Reshaping a minibinder for mannose-6-phosphate isomerase

A lone histidine sits among valines and phenylalanines on the strands of mannose-6-phosphate isomerase from Pseudomonadota, offering a hydrogen bond in a largely greasy patch. That patch is the site for an 81-residue helical minibinder, which meets it mainly with its third and fourth helices. Every structure and binding outcome here is a computer prediction, and none is a measurement.

The target: MIQPSQPDNPRTQRPWGWYETVSEAPGFKIKRIGVHPGQQISLQKHRHRAEHWVVVQGVAHVTLDEQVFDLTVGQACDIALGQVHRLANQTPDAVEIVEVQFGDELREDDIIRLSDDYGRL

The starting binder: MESPAERYARAARRALRRAEDGDVEAVARRLRRELRRLGSLRSRVIVAAQILARAARGSDPQYDELSRLVFDELREEARRQ

The two are predicted to dock like this:
């Protein structure tokens, strides 16, 4: 078995990809999020945070309430408090974004999943 | 119309190309002055995140260092508020 020799690797692996916390402070958290080809995160919303997404790599297929659209490198979108959203990768290449979270209470369990390819409802 | 983040990213790349021996700290000081003109911590964090996004896809390690220096100041500012 070949394992990565990265004892300080901050990335958390998920079936759809990975995420990494870059910076964390009162009022904001910054993550990098990668989505594997053909995969997507759960359709979700949050009670206590808004988000800003910036595309680093690839073409992000974004659901935002009733809207569906693509973002390319350098493009961004805002996700309001309580707004339903999903990041998907419908391409053969990797997708990566930087996600900024804003809120007074930024908990990792502040997630309401509405649809999930991996049974995590 | 070009976003503030695109403008700052272009300015940072230009400044780094002109900086002798990669004086990233001088560029960071200039960018921090410009970021303070945005008024709010939220706006500064958004622009800083877009700088990080450019650094993550680029092959210029000085841009990664610049992003780190800028985020360090924003983290300290948030803790004071």
């Amino acid at each position: 078995m070949i394992q990565p020799s990265q004892p300080d690797n901050p990335r958390t692996q998920r079936p759809w990809g990975w995420y990494e916390t870059v910076s964390e402070a009162p009022g904001f958290k910054i993550k990098r999020i990668g989505v594997h080809p053909g995969q997507q995160i759960s359709l979700q919303k949050h009670r206590h945070r808004a988000e800003h997404w910036v595309v680093v790599q690839g073409v992000a297929h974004v659901t935002l309430d009733e809207q569906v659209f693509d973002l390319t490198v350098g493009q961004a979108c805002d996700i309001a408090l309580g707004q339903v959203h999903r990041l998907a990768n419908q391409t053969p290449d990797a997708v990566e974004i930087v996600e900024v979270q804003f809120g007074d209470e930024l908990r990792e369990d502040d997630i309401i999943r509405l649809s999930d390819d991996y049974g995590r409802l | 119309m070009e976003s503030p983040a695109e403008r700052y990213a272009r300015a940072a790349r230009r400044a780094l190309r002109r900086a002798e021996d990669g004086d990233v700290e001088a560029v960071a000081r200039r960018l921090r002055r410009e970021l303070r003109r945005l008024g709010s911590l939220r706006s500064r964090v958004i622009v800083a995140a877009q700088i990080l996004a450019r650094a993550a896809r680029g092959s210029d390690p000085q841009y990664d260092e610049l992003s780190r220096l800028v985020f360090d100041e924003l983290r300290e500012e948030a803790r004071r508020q």

The first candidate is Q50→H, in helix 3. The binder's glutamine hydrogen-bonds to that histidine, the target's H52, and rests against V54. What Q50→H produces, in the prediction, is much tighter binding. The new histidine keeps both contacts, while binder A5 reaches target A76 and binder Y8 reaches target H52. A rigid ring may hold the same hydrogen bond with less freedom to wander. This becomes the running best.

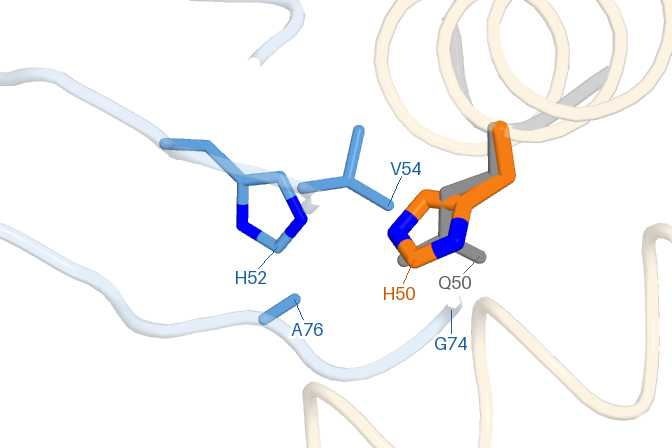
Q50→H beside target H52, V54, G74 and A76, with the old side chain gray, the new one orange and the target's residues blue. Here and below, any dashes link polar atoms that lie close in one sampled model; some don't hold up in repeat predictions, and the text doesn't count them.

Next comes R42→G, also in helix 3, where the arginine lies against the target's F102. The substitution reduces predicted affinity and is dropped. Glycine only grazes F102, and binder Y8 loses target H52. The ring is probably left less covered, and glycine also tends to loosen a helix.

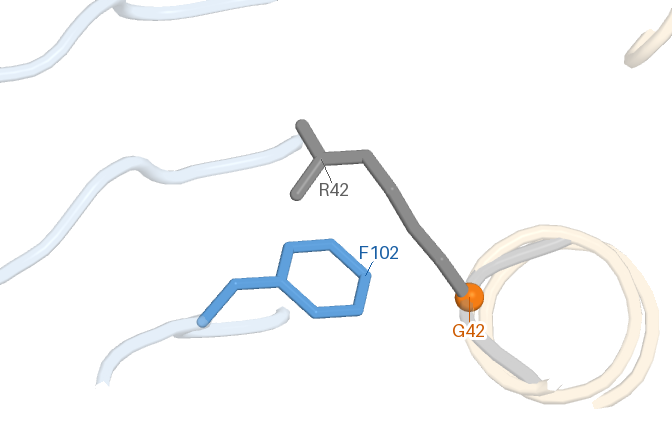
R42→G beside target F102.

A5→M enlarges a helix 1 residue that touches the target's A76. With this change, the modelled binder appears to bind less tightly than the running best. Methionine finds no lasting partner, and binder Y8, A78 and R79 lose target H52, F28 and P26, respectively. Such scattered losses suggest that the larger side chain shifts the whole binder, so alanine stays.

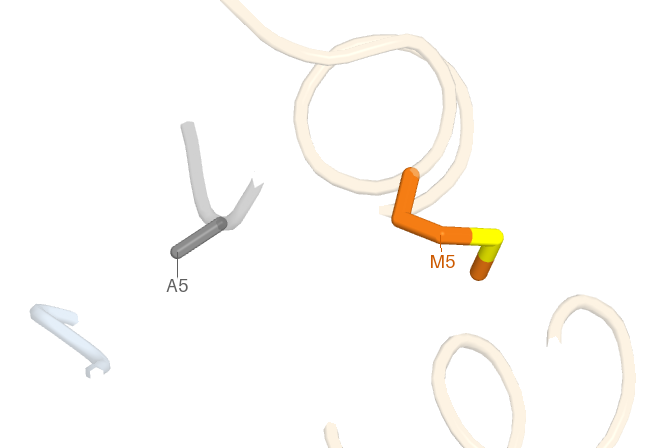
A5→M, with the old binder laid onto the new pose.

R42→L/R57→V/A78→S alters three contacts at once: binder R42 with target F102, R57 with target V56 and V73, and A78 with target F28. In this variant, the predicted interaction is greatly weakened, and the running best stands. Leucine still meets F102, and serine keeps F28 while adding a hydrogen bond to the backbone of target P26. Valine, however, hardly reaches its partners, and binder A5 and Y8 lose their contacts. Lost reach at position 57 may contribute, though no single change can be blamed.

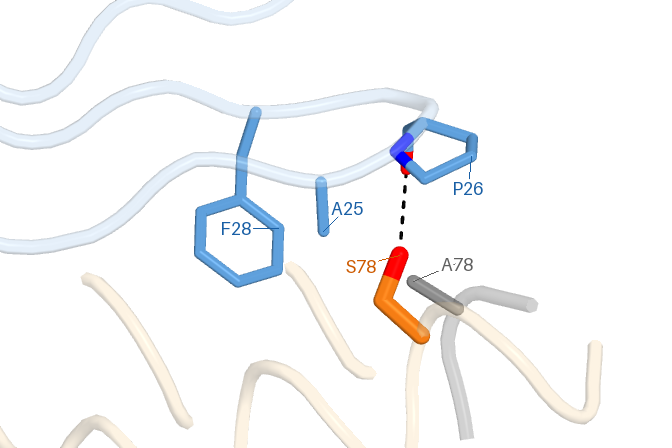
A78→S beside target A25, P26 and F28.

In L52→Y/D64→I/R68→L, the binder's leucine starts out against target V22 and V98, while D64 and R68, in helix 4, have no lasting contact. What the trio produces is tighter predicted binding. Tyrosine keeps both valines, L68 brushes V22, and I64 stays off the target. Binder A53 gains target V98, though binder Y8 and A78 lose their contacts. A broader ring and a less charged neighborhood plausibly suit these hydrophobic strands, but the credit belongs to the group. All three join the running best.

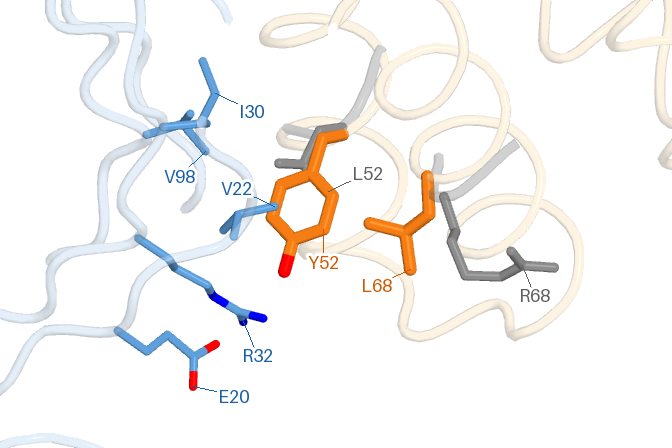
L52→Y and R68→L near target E20, V22, I30, R32 and V98.

F71→S changes a helix 4 residue that spans the target's V22, S23 and I30. The substitution sharply reduces computed affinity and is not kept. Serine holds none of these partners, and binder Y52 trades target V98 for I30, as if leaning toward the vacancy. The likely lesson is that this patch needs a large hydrophobic cover.

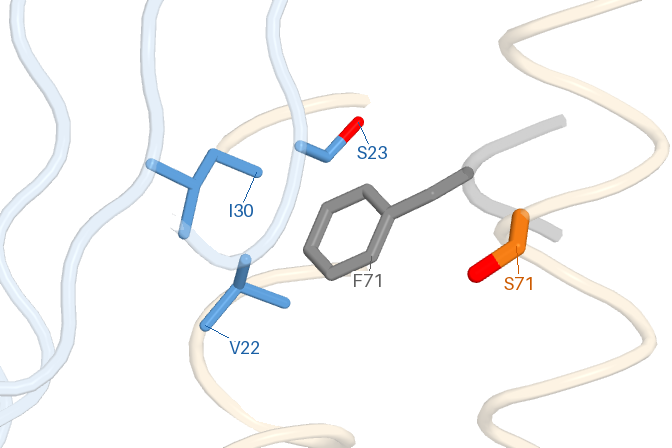
F71→S beside target V22, S23 and I30.

The next candidate is R42→A/I46→V/L74→F. Binder R42 touches target F102, I46 touches target H52 and F102, and L74 touches target F28. With these changes, the binder is predicted to bind far less tightly, so the running best holds. All three new residues keep the old partners, and the only loss is between binder R75 and target E24. The contacts explain little here, although shortening two side chains around F102 could loosen the fit.

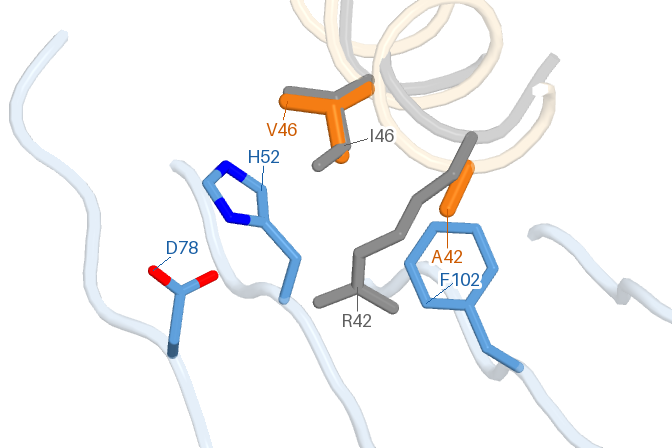
I46→V and R42→A near target H52, D78 and F102.

E34→R/R75→E reverses two charges. The binder's E34, in helix 2, makes no regular contact, while R75, in helix 4, lies along the target's E24 and A25. In this variant, the modelled interaction is strengthened. E75 keeps both partners, adds target F28 and hydrogen-bonds to target S23, and binder Y52 gains target R32. R34 remains away from the interface. The new hydrogen bond is an attractive explanation, since a carboxylate readily accepts one, but an indirect effect of R34 is possible. Both changes enter the running best.

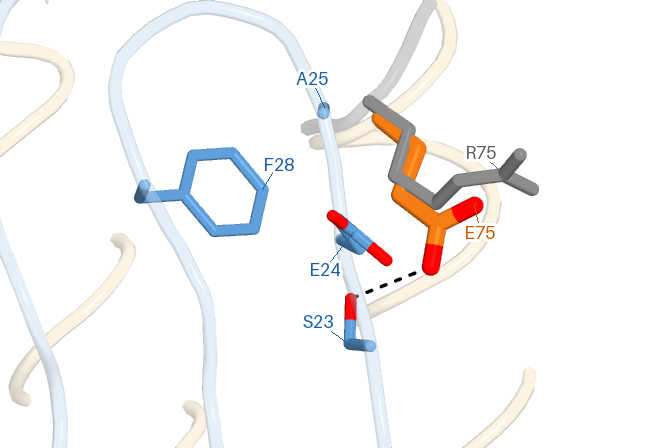
R75→E beside target S23, E24, A25 and F28.

R57→I/D60→N replaces the binder arginine that lies over target V56 and V73, along with a loop aspartate that has no settled partner. What the pair produces is weaker computed binding, and it is set aside. Isoleucine still meets both valines and N60 stays unengaged, but binder E6 loses target G74. As with valine earlier, a short branched residue may be a poor substitute for arginine's long stem, though neither is tested alone.

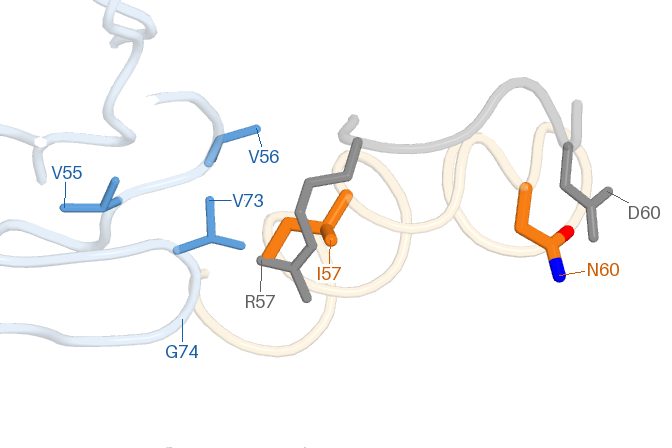
R57→I and D60→N near target V55, V56, V73 and G74.

Then comes V45→T/A56→G/E75→R. Binder V45 sits among target F28, I30 and F102, A56 skims target R32 and V56, and E75 bonds to target S23 while touching E24, A25 and F28. The combination reduces predicted affinity and is discarded. Threonine loses I30, glycine loses V56, and the restored arginine gives up both F28 and the hydrogen bond. Binder Y52 also lets go of target R32. This fits a useful role for E75, but a hydroxyl in a greasy spot or a glycine in a helix could also be costly.

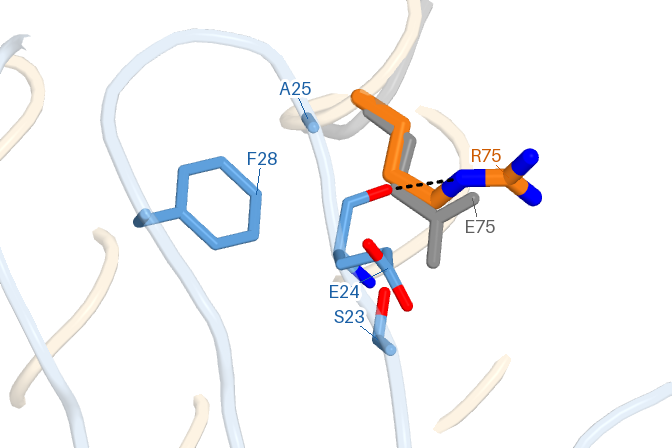
E75→R beside target S23, E24, A25 and F28.

R42→G is now tried on the updated running best, where the arginine still rests on target F102. With glycine here, the binder appears in the prediction to bind far less tightly. No reliable bound arrangement emerges, so there are no new contacts to interpret. The changes gathered since the earlier attempt do not seem to make this arginine dispensable, and it stays.

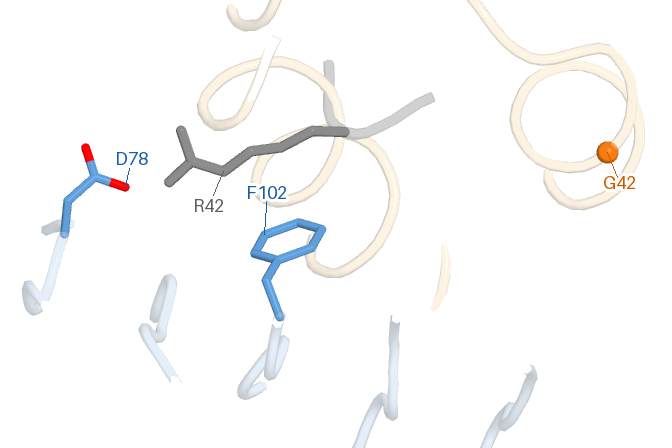
R42→G near target D78 and F102, with the variant laid onto the earlier design's pose.

R42→V puts a branched hydrophobic residue in place of that same contact with target F102. In this variant, the computed interaction is greatly weakened, and arginine is again retained. Valine does touch F102, while binder E6 loses target G74. Merely touching the ring therefore seems insufficient. Glycine, alanine, leucine and valine all lack arginine's length and positive charge, which may matter beside an aromatic ring and the target's acidic D78.

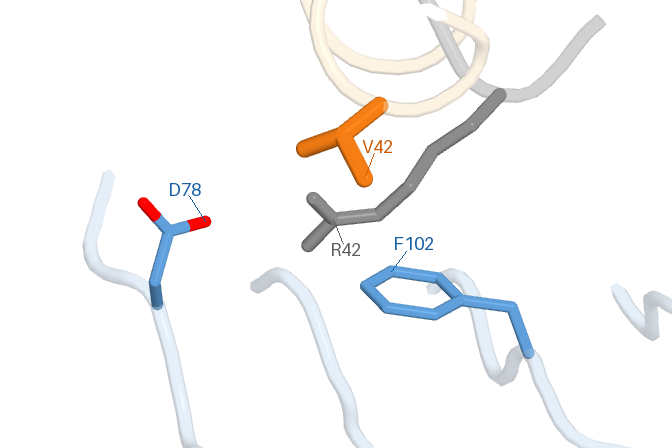
R42→V near target D78 and F102.

V45→A/A53→I shrinks one helix 3 residue and enlarges another. The valine contacts target F28, I30 and F102, and the alanine contacts target V54 and V98. What this exchange produces is much weaker predicted binding, leaving the running best in place. A45 only skims I30, V100 and F102, while I53 adds target V56. Binder L41 gains target G27 and F28, and binder R42 forms a salt bridge with target D78, but binder E6 loses G74 and E75 loses F28. Isoleucine may be too bulky for its slot, tilting the helix.

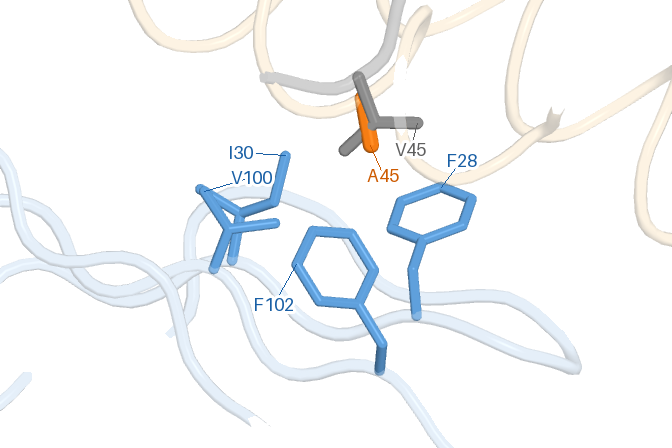
V45→A among target F28, I30, V100 and F102.

V45→A/A56→L removes the same valine from target F28, I30 and F102, this time enlarging the binder alanine that brushes target R32 and V56. The pair is roughly neutral with respect to predicted affinity and is not adopted. A45 keeps only F102, whereas leucine settles against both R32 and V56. Binder L41 and A78 pick up target F28 as E75 loses it. Either the leucine offsets a loss at position 45, or that loss is small and A53→I accounts for much of the previous drop.

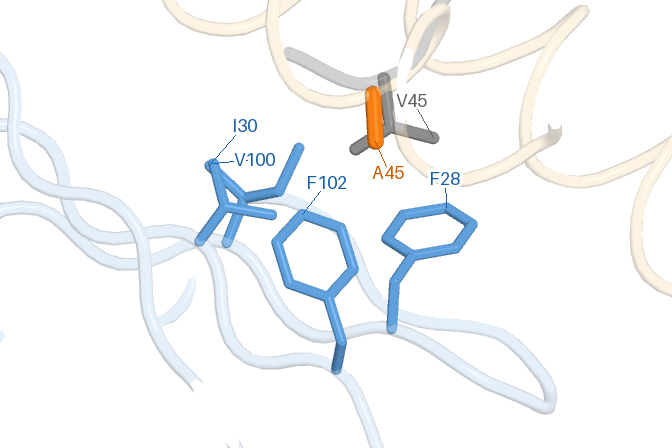
V45→A beside target F28, I30, V100 and F102.

R79→W changes the residue near the end of helix 4 that touches the target's loop residue P26. With tryptophan, the modelled binder appears to bind about as tightly, and the running best is unchanged. The ring keeps P26, while binder E75 loses target E24. This edge of the site seems content with either large side chain.

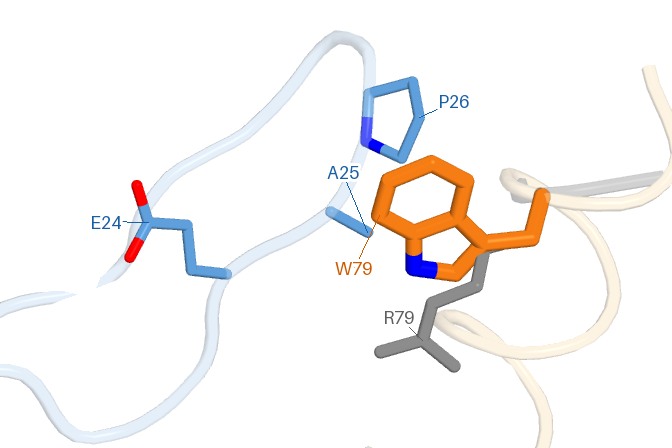
R79→W near target E24, A25 and P26.

In A49→D/L74→F, the binder's alanine lightly touches target V54, V98 and V100, and its leucine just reaches target F28. The predicted interaction is greatly weakened in this variant, which is not kept. Aspartate presses against V98 and V100, and phenylalanine against F28. Binder V45 gains target V100 and R79 hydrogen-bonds to the backbone of target E24, while binder Y52 loses target R32. Burying a charge among valines probably costs more than the added contacts repay. Yet L74→F appears in both this and an earlier poor candidate, so it may share the blame.

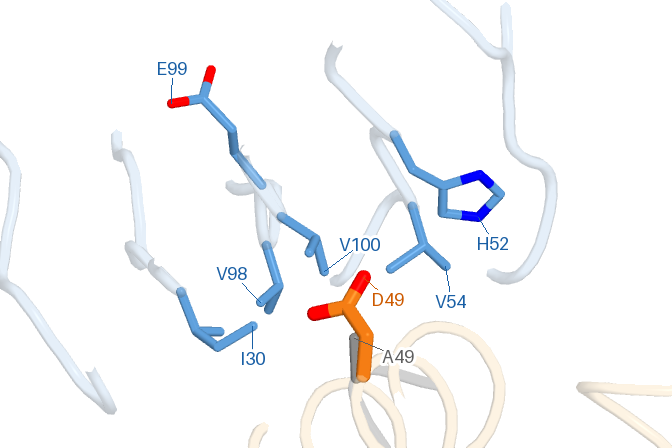
A49→D near target I30, H52, V54, V98, E99 and V100.

The best design overall carries E34→R/Q50→H/L52→Y/D64→I/R68→L/R75→E. It is predicted to bind far better than the start, with a confidently modelled interface.

The final binder: MESPAERYARAARRALRRAEDGDVEAVARRLRRRLRRLGSLRSRVIVAAHIYARAARGSDPQYIELSLLVFDELEEEARRQ

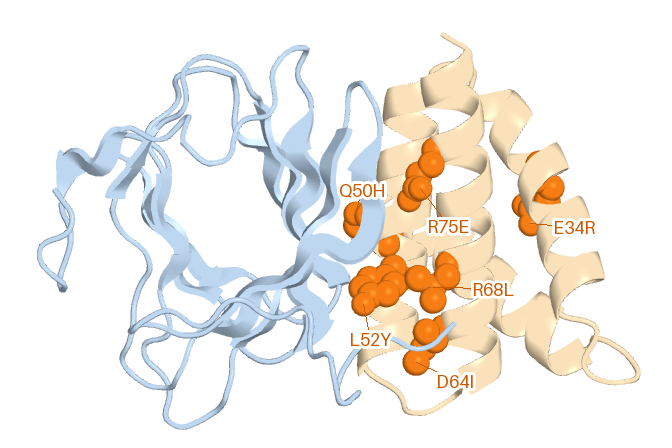
The final complex, with the target pale blue, the binder pale orange and side chains that differ from the start as orange spheres.

For this target, the predictions favor a hydrophobic core with a few well-placed polar residues. The clearest preferences, each tested alone, are binder H50 for a hydrogen bond to target H52, R42 for a long charged side chain by target F102, and F71 for a large hydrophobic cover over target V22, S23 and I30. Grouped changes also support binder Y52 over target V22, R32 and V98, E75 bonding to target S23, and R57 across target V56 and V73. Binder V45 and I46 supply nonpolar packing around target F102, while position 79 accepts arginine or tryptophan.

The predictions argue against shortening binder R42, replacing F71 with a small polar residue, or enlarging A5. More tentatively, they favor keeping binder positions 49 and 53 small and uncharged where they face the target's valines, and avoiding phenylalanine at binder position 74.